# Changing a minibinder against an AraC family regulator

The target is an AraC family transcriptional regulator from Caballeronia.

Target sequence: MSQSHFSRAFKNATGQPPHFCLTTERLKFAQSMLSEGTLPLIDVAARAGFQTQQHFTEVFHRYVGSTPRAFRLANARSKRR

Starting binder sequence: SMAERLKREALEDYKRNKKGFRRQRKDFKAQSSSKKDLKEIEKMYKKNMKQAKDMFKREIKEIDEAAQ

Structure prediction before any mutation:
């Protein structure tokens, strides 16, 4: 097994540098999907350009201030008024 | 309730993430050719497991808060 294959796979599994400048746009798109439907979180994460749901959740929480699941619940309760 | 359903989903996602990290650790170890690589794999695994646990706890707390 080549070392460059291992190194590339390891770096991809631990993070992705090419998306830094677009993070806020991806999160705005994710917020819209969370507010407008019941799409599973793994699918929201994929459509917002994240490789894993866990990474999506961590980044979403960091920038938005709540987890995607809590955001969805809070939004659903607000709309019922 | 919606909050109870969402907490069950969060728990299932947490369980799935842990299984995925255990598989990832195993797969990288099978591809490893050095002691340095093995050390980095363990570091990645421990970091991912801690992050998953912390995020799960945070998610439960935030769901409870949003349900109040």
């Amino acid at each position: 097994m080549s070392q460059s294959h291992f190194s590339r796979a390891f770096k991809n599994a631990t993070g992705q540098p090419p998306h830094f400048c677009l993070t806020t746009e991806r999160l705005k798109f994710a917020q819209s999907m969370l507010s407008e439907g019941t799409l599973p979180l793994i699918d929201v994460a994929a459509r917002a350009g994240f490789q894993t749901q866990q990474h999506f959740t961590e980044v979403f929480h960091r920038y938005v201030g709540s987890t995607p699941r809590a955001f969805r619940l809070a939004n659903a309760r607000s709309k019922r008024r | 309730s919606m909050a109870e359903r969402l907490k069950r989903e969060a728990l299932e996602d947490y369980k799935r993430n842990k299984k995925g990290f255990r598989r990832q650790r195993k797969d990288f170890k099978a591809q490893s050719s050095s002691k340095k690589d093995l050390k980095e794999i363990e570091k990645m695994y421990k970091k991912n497991m801690k992050q998953a646990k912390d995020m799960f706890k945070r998610e439960i707390k935030e769901i409870d808060e949003a349900a109040q």

All structures and binding effects here are computed predictions, and none was measured.

## 1. E9D and E62N

Is the variant with E9D and E62N predicted to bind the target worse than the starting design?

Prediction: Yes, it is worse. In the starting binder, Glu9 on helix 1 forms a salt bridge with target Arg69, while Glu62 on helix 2 hydrogen-bonds to target His61 and the Thr67 backbone. Shorter side chains may not reach these partners, but the variant cannot be placed reliably. The start remains the working design.

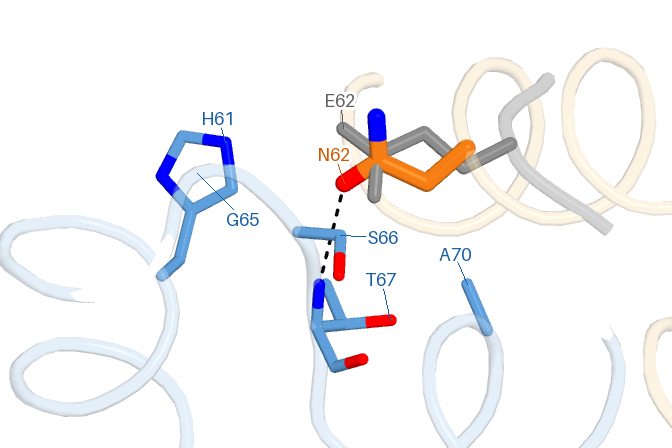
E62N near target His61, Ser66 and Thr67, with the old side chain gray, the new one orange and target residues blue. These views use one predicted model apiece and draw its polar contacts as dashes; some don't hold up in repeat predictions, and the text doesn't count them.

## 2. A10Y, E40W, E62S and A67Y

What do A10Y, E40W, E62S and A67Y do to predicted affinity?

Prediction: They lower it greatly and are dropped. Binder Ala10 rests against target Arg69, where tyrosine may be too bulky, and serine probably cannot reproduce binder Glu62's hydrogen bonds. Binder Ala67 makes a backbone hydrogen bond to target Arg77; binder Glu40 has no stable contact. Without a dependable structure, the cause stays open.

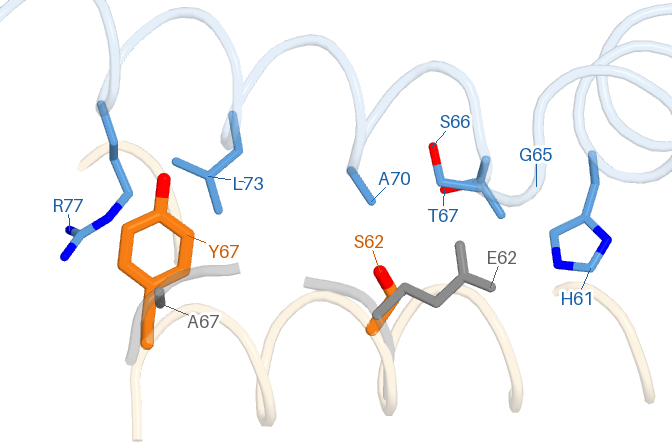
E62S and A67Y overlaid on the earlier pose, near target His61, Thr67 and Arg77.

## 3. E59Q

Does predicted binding survive E59Q intact?

Prediction: No, it weakens sharply, so Glu59 stays. This helix 2 residue of the binder lies against target Thr67 and forms a salt bridge with target Arg69. Glutamine is similar in size but neutral, which suggests that the charge matters, although the variant's own contacts are uncertain.

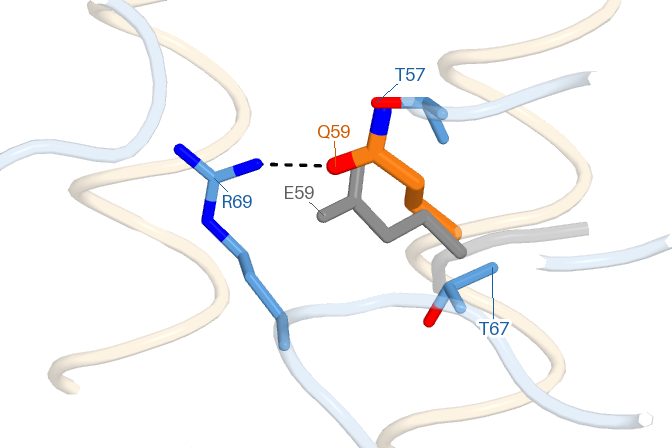
E59Q beside target Thr57, Thr67 and Arg69.

## 4. F28L

True or false: with F28L, the binder is expected to bind less well than the working design.

Prediction: False; it binds about as well. Neither phenylalanine nor leucine at this helix 1 position makes lasting contact with the target, and both are hydrophobic. The binder keeps Phe28.

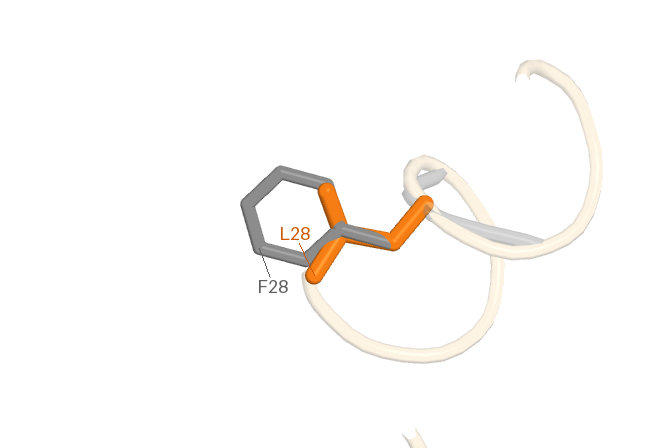
F28L with the old binder overlaid on the new pose and no target residue close enough to draw.

## 5. E40Q, M44F, Q51E and E59Q

Is the variant with E40Q, M44F, Q51E and E59Q modelled as a worse binder than the working design?

Prediction: Yes, far worse, and it is discarded. On binder helix 2, Glu40 and Met44 have no regular target partner, and Gln51 only brushes target Gln54 and Glu58. The variant's placement is unresolved, but E59Q caused a large loss alone and could account for this one.

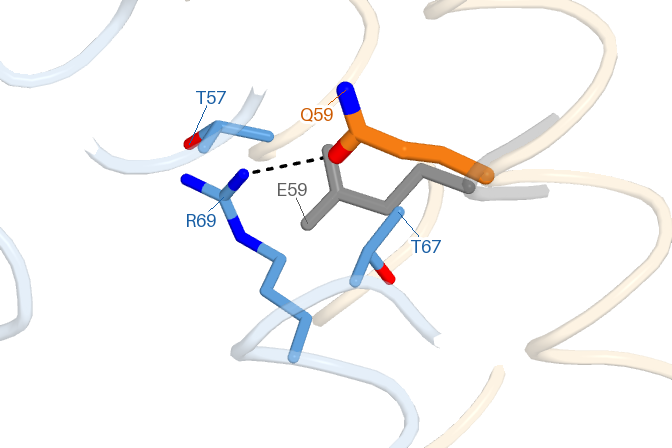
E59Q with target Thr57, Thr67 and Arg69.

## 6. D13E and M55F

What happens to computed affinity with D13E and M55F?

Prediction: It falls, and the working design stands. Binder Asp13 hydrogen-bonds to target Gln53 and pairs with the charge of target Arg69, while binder Met55 lies against target Thr57 and Glu58. Glutamate's extra carbon might misplace the acid group, but there is no trustworthy pose, and the two changes are not separated.

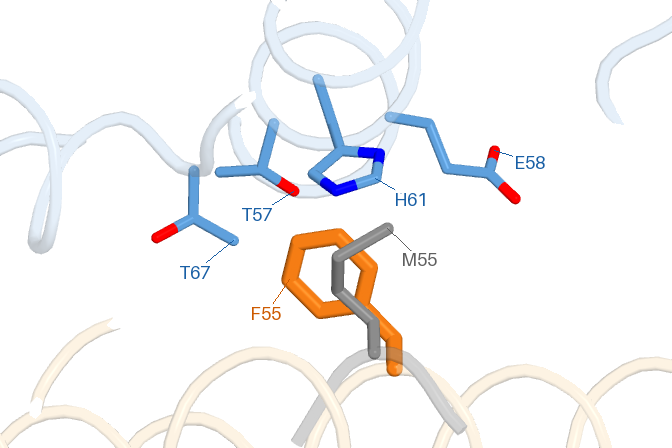
M55F near target Thr57, Glu58 and His61.

## 7. A10E and I41L

Is binding expected to survive A10E and I41L intact?

Prediction: No, it weakens greatly, and neither change is kept. An acid beside target Arg69 might seem attractive, but the space occupied by binder Ala10 may be too tight for glutamate. Binder Ile41 has no persistent target contact, though changing it could affect the fold. No reliable complex is available to settle this.

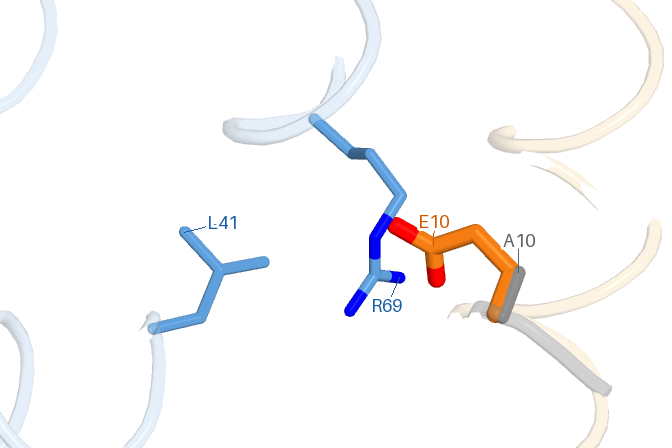
A10E overlaid on the earlier pose, with target Leu41 and Arg69.

## 8. E59D

True or false: with E59D, predicted binding no longer matches that of the working design because it is weaker.

Prediction: False; it binds far better, and this variant becomes the working design. Binder Asp59 retains the salt bridge to target Arg69, still nestles against that residue and target Thr67, and adds a hydrogen bond to the threonine. The shorter side chain seems to hold its charge where it can serve both partners. The gain comes despite binder Glu9 losing its bridge to target Arg69 and binder Glu62 its contact with target Ser66.

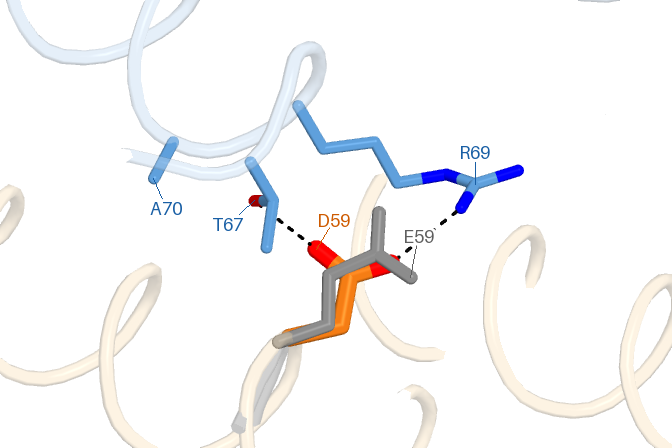
E59D beside target Thr67, Arg69 and Ala70.

## 9. K15Q, N17K, Q51E and D59E

Is the variant with K15Q, N17K, Q51E and D59E predicted to bind worse than the working design?

Prediction: Yes, much worse, so it is set aside. N17K trades a hydrogen bond to target Gln54 for simple contact, Q51E puts a negative charge near target Glu58, and binder position 15 stays off the interface. D59E reverses the previous gain, although glutamate here keeps the same kinds of contact as aspartate. The reversal, the repulsion and the lost bond may all contribute.

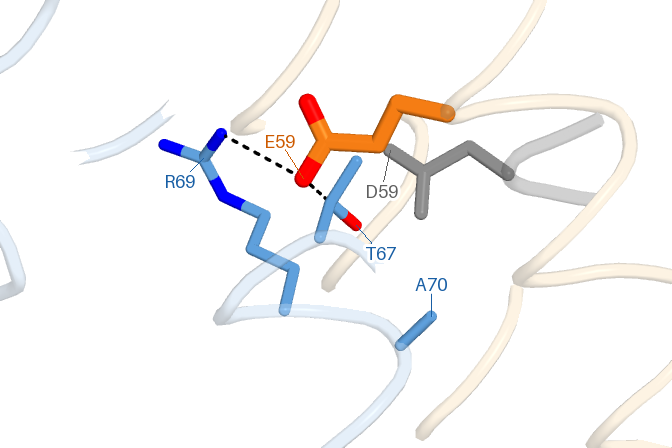
D59E beside target Thr67, Arg69 and Ala70.

## 10. A10G and A66K

What do A10G and A66K do to modelled affinity?

Prediction: They lower it, so both alanines stay. Lacking a methyl group, binder Gly10 only grazes target Arg69, and glycine may also loosen the helix. Binder Lys66 keeps alanine's contacts with target Leu73, Ala74 and Arg77 and adds target Ala70, but binder Ala67 loses its backbone hydrogen bond to that arginine. Either change could be responsible.

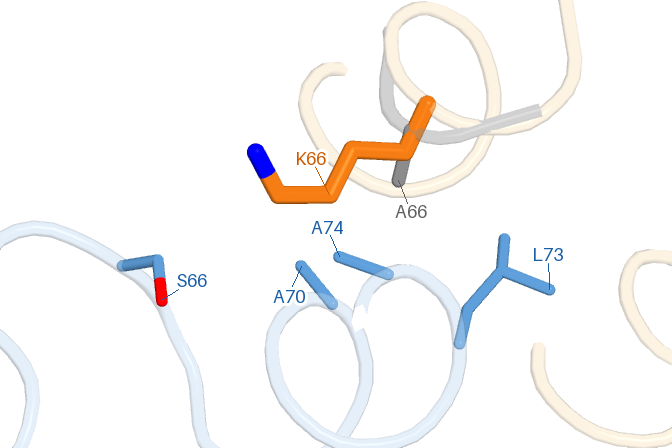
A66K near target Ala70, Leu73 and Ala74.

## 11. M55F and R58L

Does computed binding survive M55F and R58L intact?

Prediction: Yes, and it improves; both changes enter the working design. On helix 2, binder Phe55 covers target Thr57 and Glu58 as methionine did and also reaches target His61. Binder Leu58 keeps contact with that histidine but gives up target Thr67, and binder Gln51 gains a hydrogen bond to target Gln54. More nonpolar surface around the histidine may explain the gain. M55F also appeared in variant 6, which casts suspicion on D13E there without proving the case.

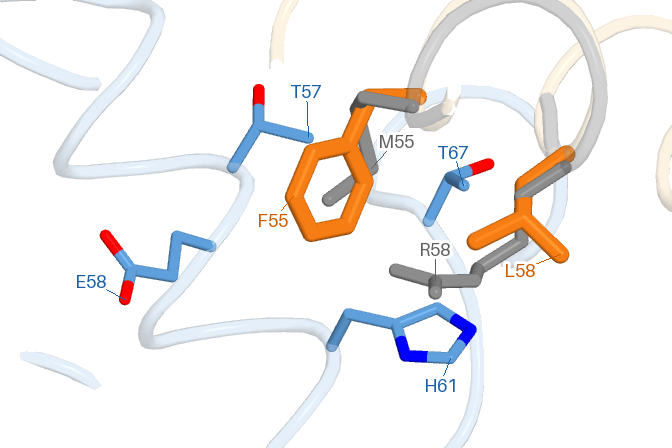
M55F and R58L near target Thr57, Glu58, His61 and Thr67.

## 12. A10I and D59L

True or false: with A10I and D59L, the binder is predicted to bind less well than the working design.

Prediction: True, far less well, and both are dropped. Leucine can supply neither binder Asp59's salt bridge to target Arg69 nor its hydrogen bond to target Thr67. Isoleucine at binder position 10 may also crowd the arginine, though the variant's position on the target is uncertain.

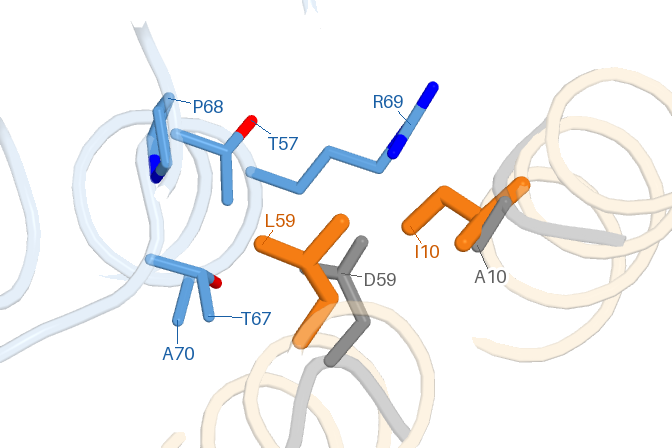
D59L and A10I overlaid on the earlier pose, near target Thr67, Pro68 and Arg69.

## 13. F21Y

Is the F21Y variant expected to bind worse than the working design?

Prediction: No, it is about equivalent and is not adopted. The helix 1 ring still leans on target Gln54, and tyrosine adds a hydrogen bond to it, while binder Gln51 stops packing there. A new hydrogen bond need not pay off, perhaps because it replaces bonds to water.

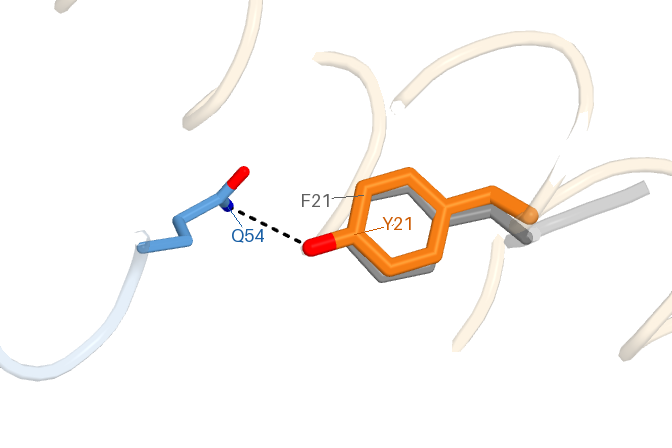
F21Y beside target Gln54.

## 14. N17Q, F21Y, D54K and D64E

How do N17Q, F21Y, D54K and D64E affect predicted affinity?

Prediction: They raise it, and all four join the working design. Binder Tyr21 again hydrogen-bonds to target Gln54, which binder residue 17 only skims before and after. Binder positions 54 and 64 have no consistent target partners, and binder Gln51 loses hydrogen bonds to target Gln54 and Glu58. Since F21Y alone made little difference, the contacts do not explain the gain. Glutamine, lysine and glutamate favor helices more than asparagine and aspartate, so a steadier fold is one possibility.

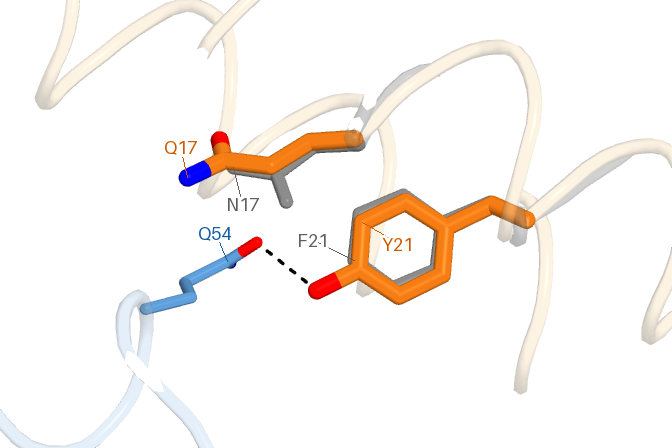
F21Y and N17Q beside target Gln54.

## 15. E9A

Does modelled binding survive E9A intact?

Prediction: No, it weakens, so the binder keeps Glu9. Both glutamate and alanine make only marginal contact with target Arg69, leaving no clear structural explanation. The acid may attract the arginine from a distance, even without a salt bridge.

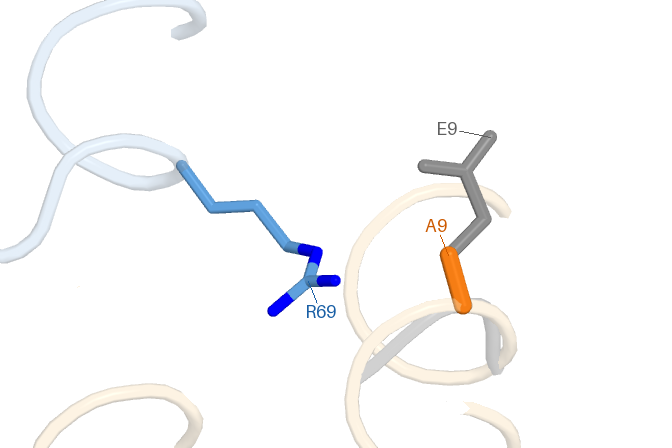
E9A near target Arg69, with the old binder overlaid on the new pose.

## 16. I63V

True or false: I63V leaves predicted binding weaker than in the working design.

Prediction: False; it binds about equally well. Valine is smaller but still branched and hydrophobic, and it sits against target Arg69 and Ala70 as isoleucine does. Binder Leu58 loses contact with target His61 at no evident net cost. The working design retains Ile63.

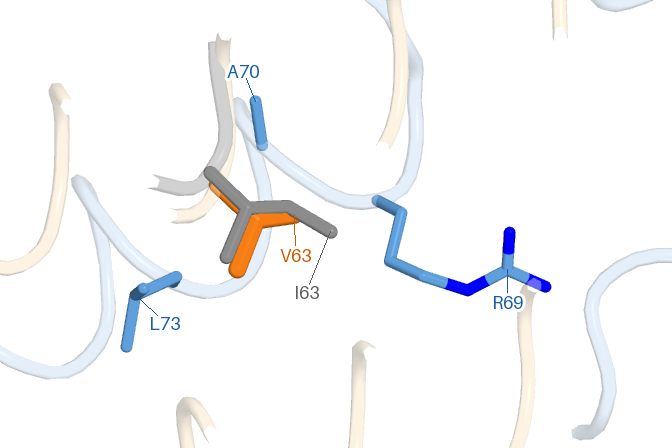
I63V near target Arg69, Ala70 and Leu73.

## 17. D13Q, Q51S, I63V and A66Y

Is the variant with D13Q, Q51S, I63V and A66Y computed to bind worse than the working design?

Prediction: Yes, far worse, and it is not kept. Binder Gln13 hydrogen-bonds to target Gln53 and Arg69, but the salt bridge is gone. Binder Ser51 gains hydrogen bonds to target Gln54 and Glu58, binder Val63 shifts from target Arg69 to Leu73, and binder Tyr66 adds contact with target Ala70. The lost charge plausibly outweighs these additions, though the bulky tyrosine or the other changes may share the blame.

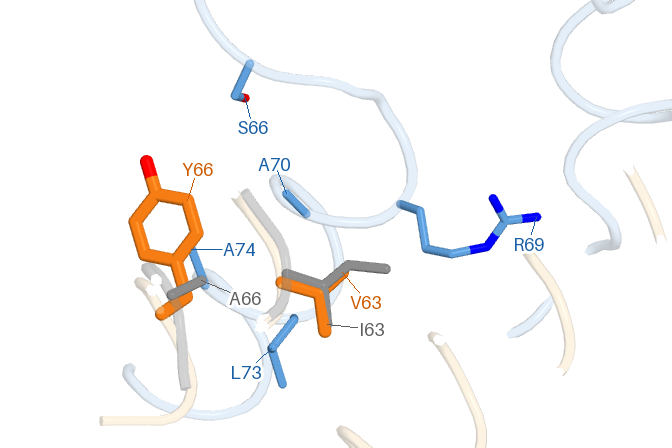
A66Y and I63V near target Arg69, Ala70, Leu73 and Ala74.

## 18. A52Y and D59N

What do A52Y and D59N do to expected affinity?

Prediction: They lower it greatly, and the working design is unchanged. Asparagine keeps the shape of binder Asp59 but lacks the charge that pairs with target Arg69, echoing E59Q. Tyrosine also adds bulk where binder Ala52 just reaches target Gln54. The variant has no well-defined placement, so blaming the charge is an inference.

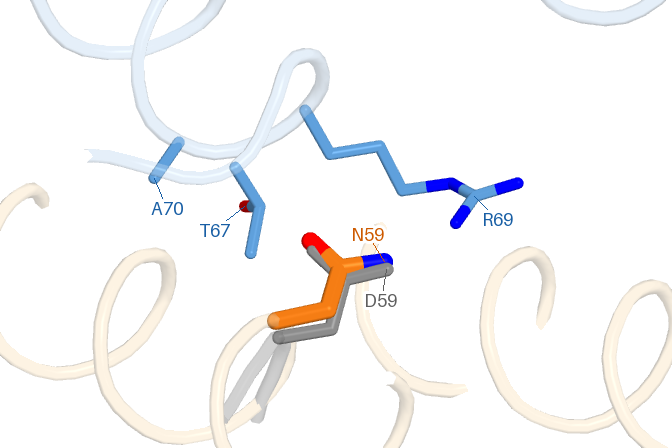
D59N overlaid on the earlier pose, beside target Thr67, Arg69 and Ala70.

## What the target wants from a binder

The best design is variant 14, which carries N17Q, F21Y, D54K, M55F, R58L, E59D and D64E. It is predicted to bind far better than the start, with a confidently modelled interface.

Final binder sequence: SMAERLKREALEDYKRQKKGYRRQRKDFKAQSSSKKDLKEIEKMYKKNMKQAKKFFKLDIKEIEEAAQ

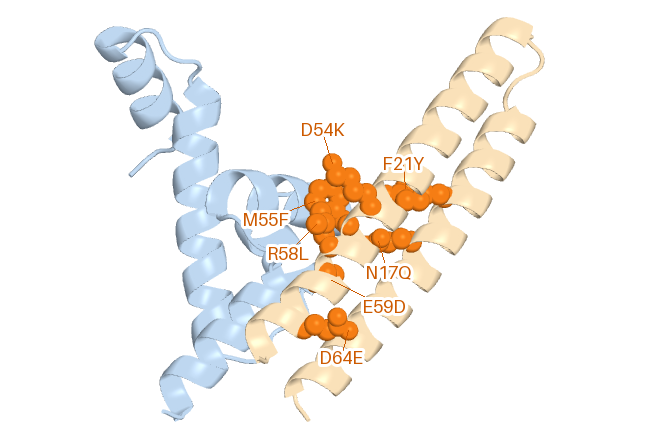
The final complex, with the target pale blue, the binder pale orange and side chains that differ from the start as orange spheres.

Above all, the predictions favor short acidic side chains around target Arg69. Binder Asp59 has the clearest support, pairing with the arginine while hydrogen-bonding to target Thr67. Binder Asp13 engages target Arg69 and Gln53, and binder Glu9 helps despite little direct contact. Alanine appears to suit binder position 10, although its replacements were only tried alongside other changes.

Around target His61, the predictions favor binder Phe55 and Leu58 as a hydrophobic pair, with binder Glu62 hydrogen-bonding to the histidine and the target Thr67 backbone. Either phenylalanine or tyrosine at binder position 21 serves against target Gln54, and either isoleucine or valine at binder position 63 against target Arg69 and Ala70. Binder Met2, Leu6 and Ala66 provide nonpolar cover for target Leu73, while the backbone of binder Ala66 and Ala67 bonds to target Arg77.

The predictions argue against neutralizing or lengthening binder Asp59 and against removing the acid at position 9. Less directly, they discourage altering binder Asp13 or Ala10, shortening binder Glu62, or placing an acid at binder position 51 near target Glu58. Extra contacts alone do not ensure better predicted binding.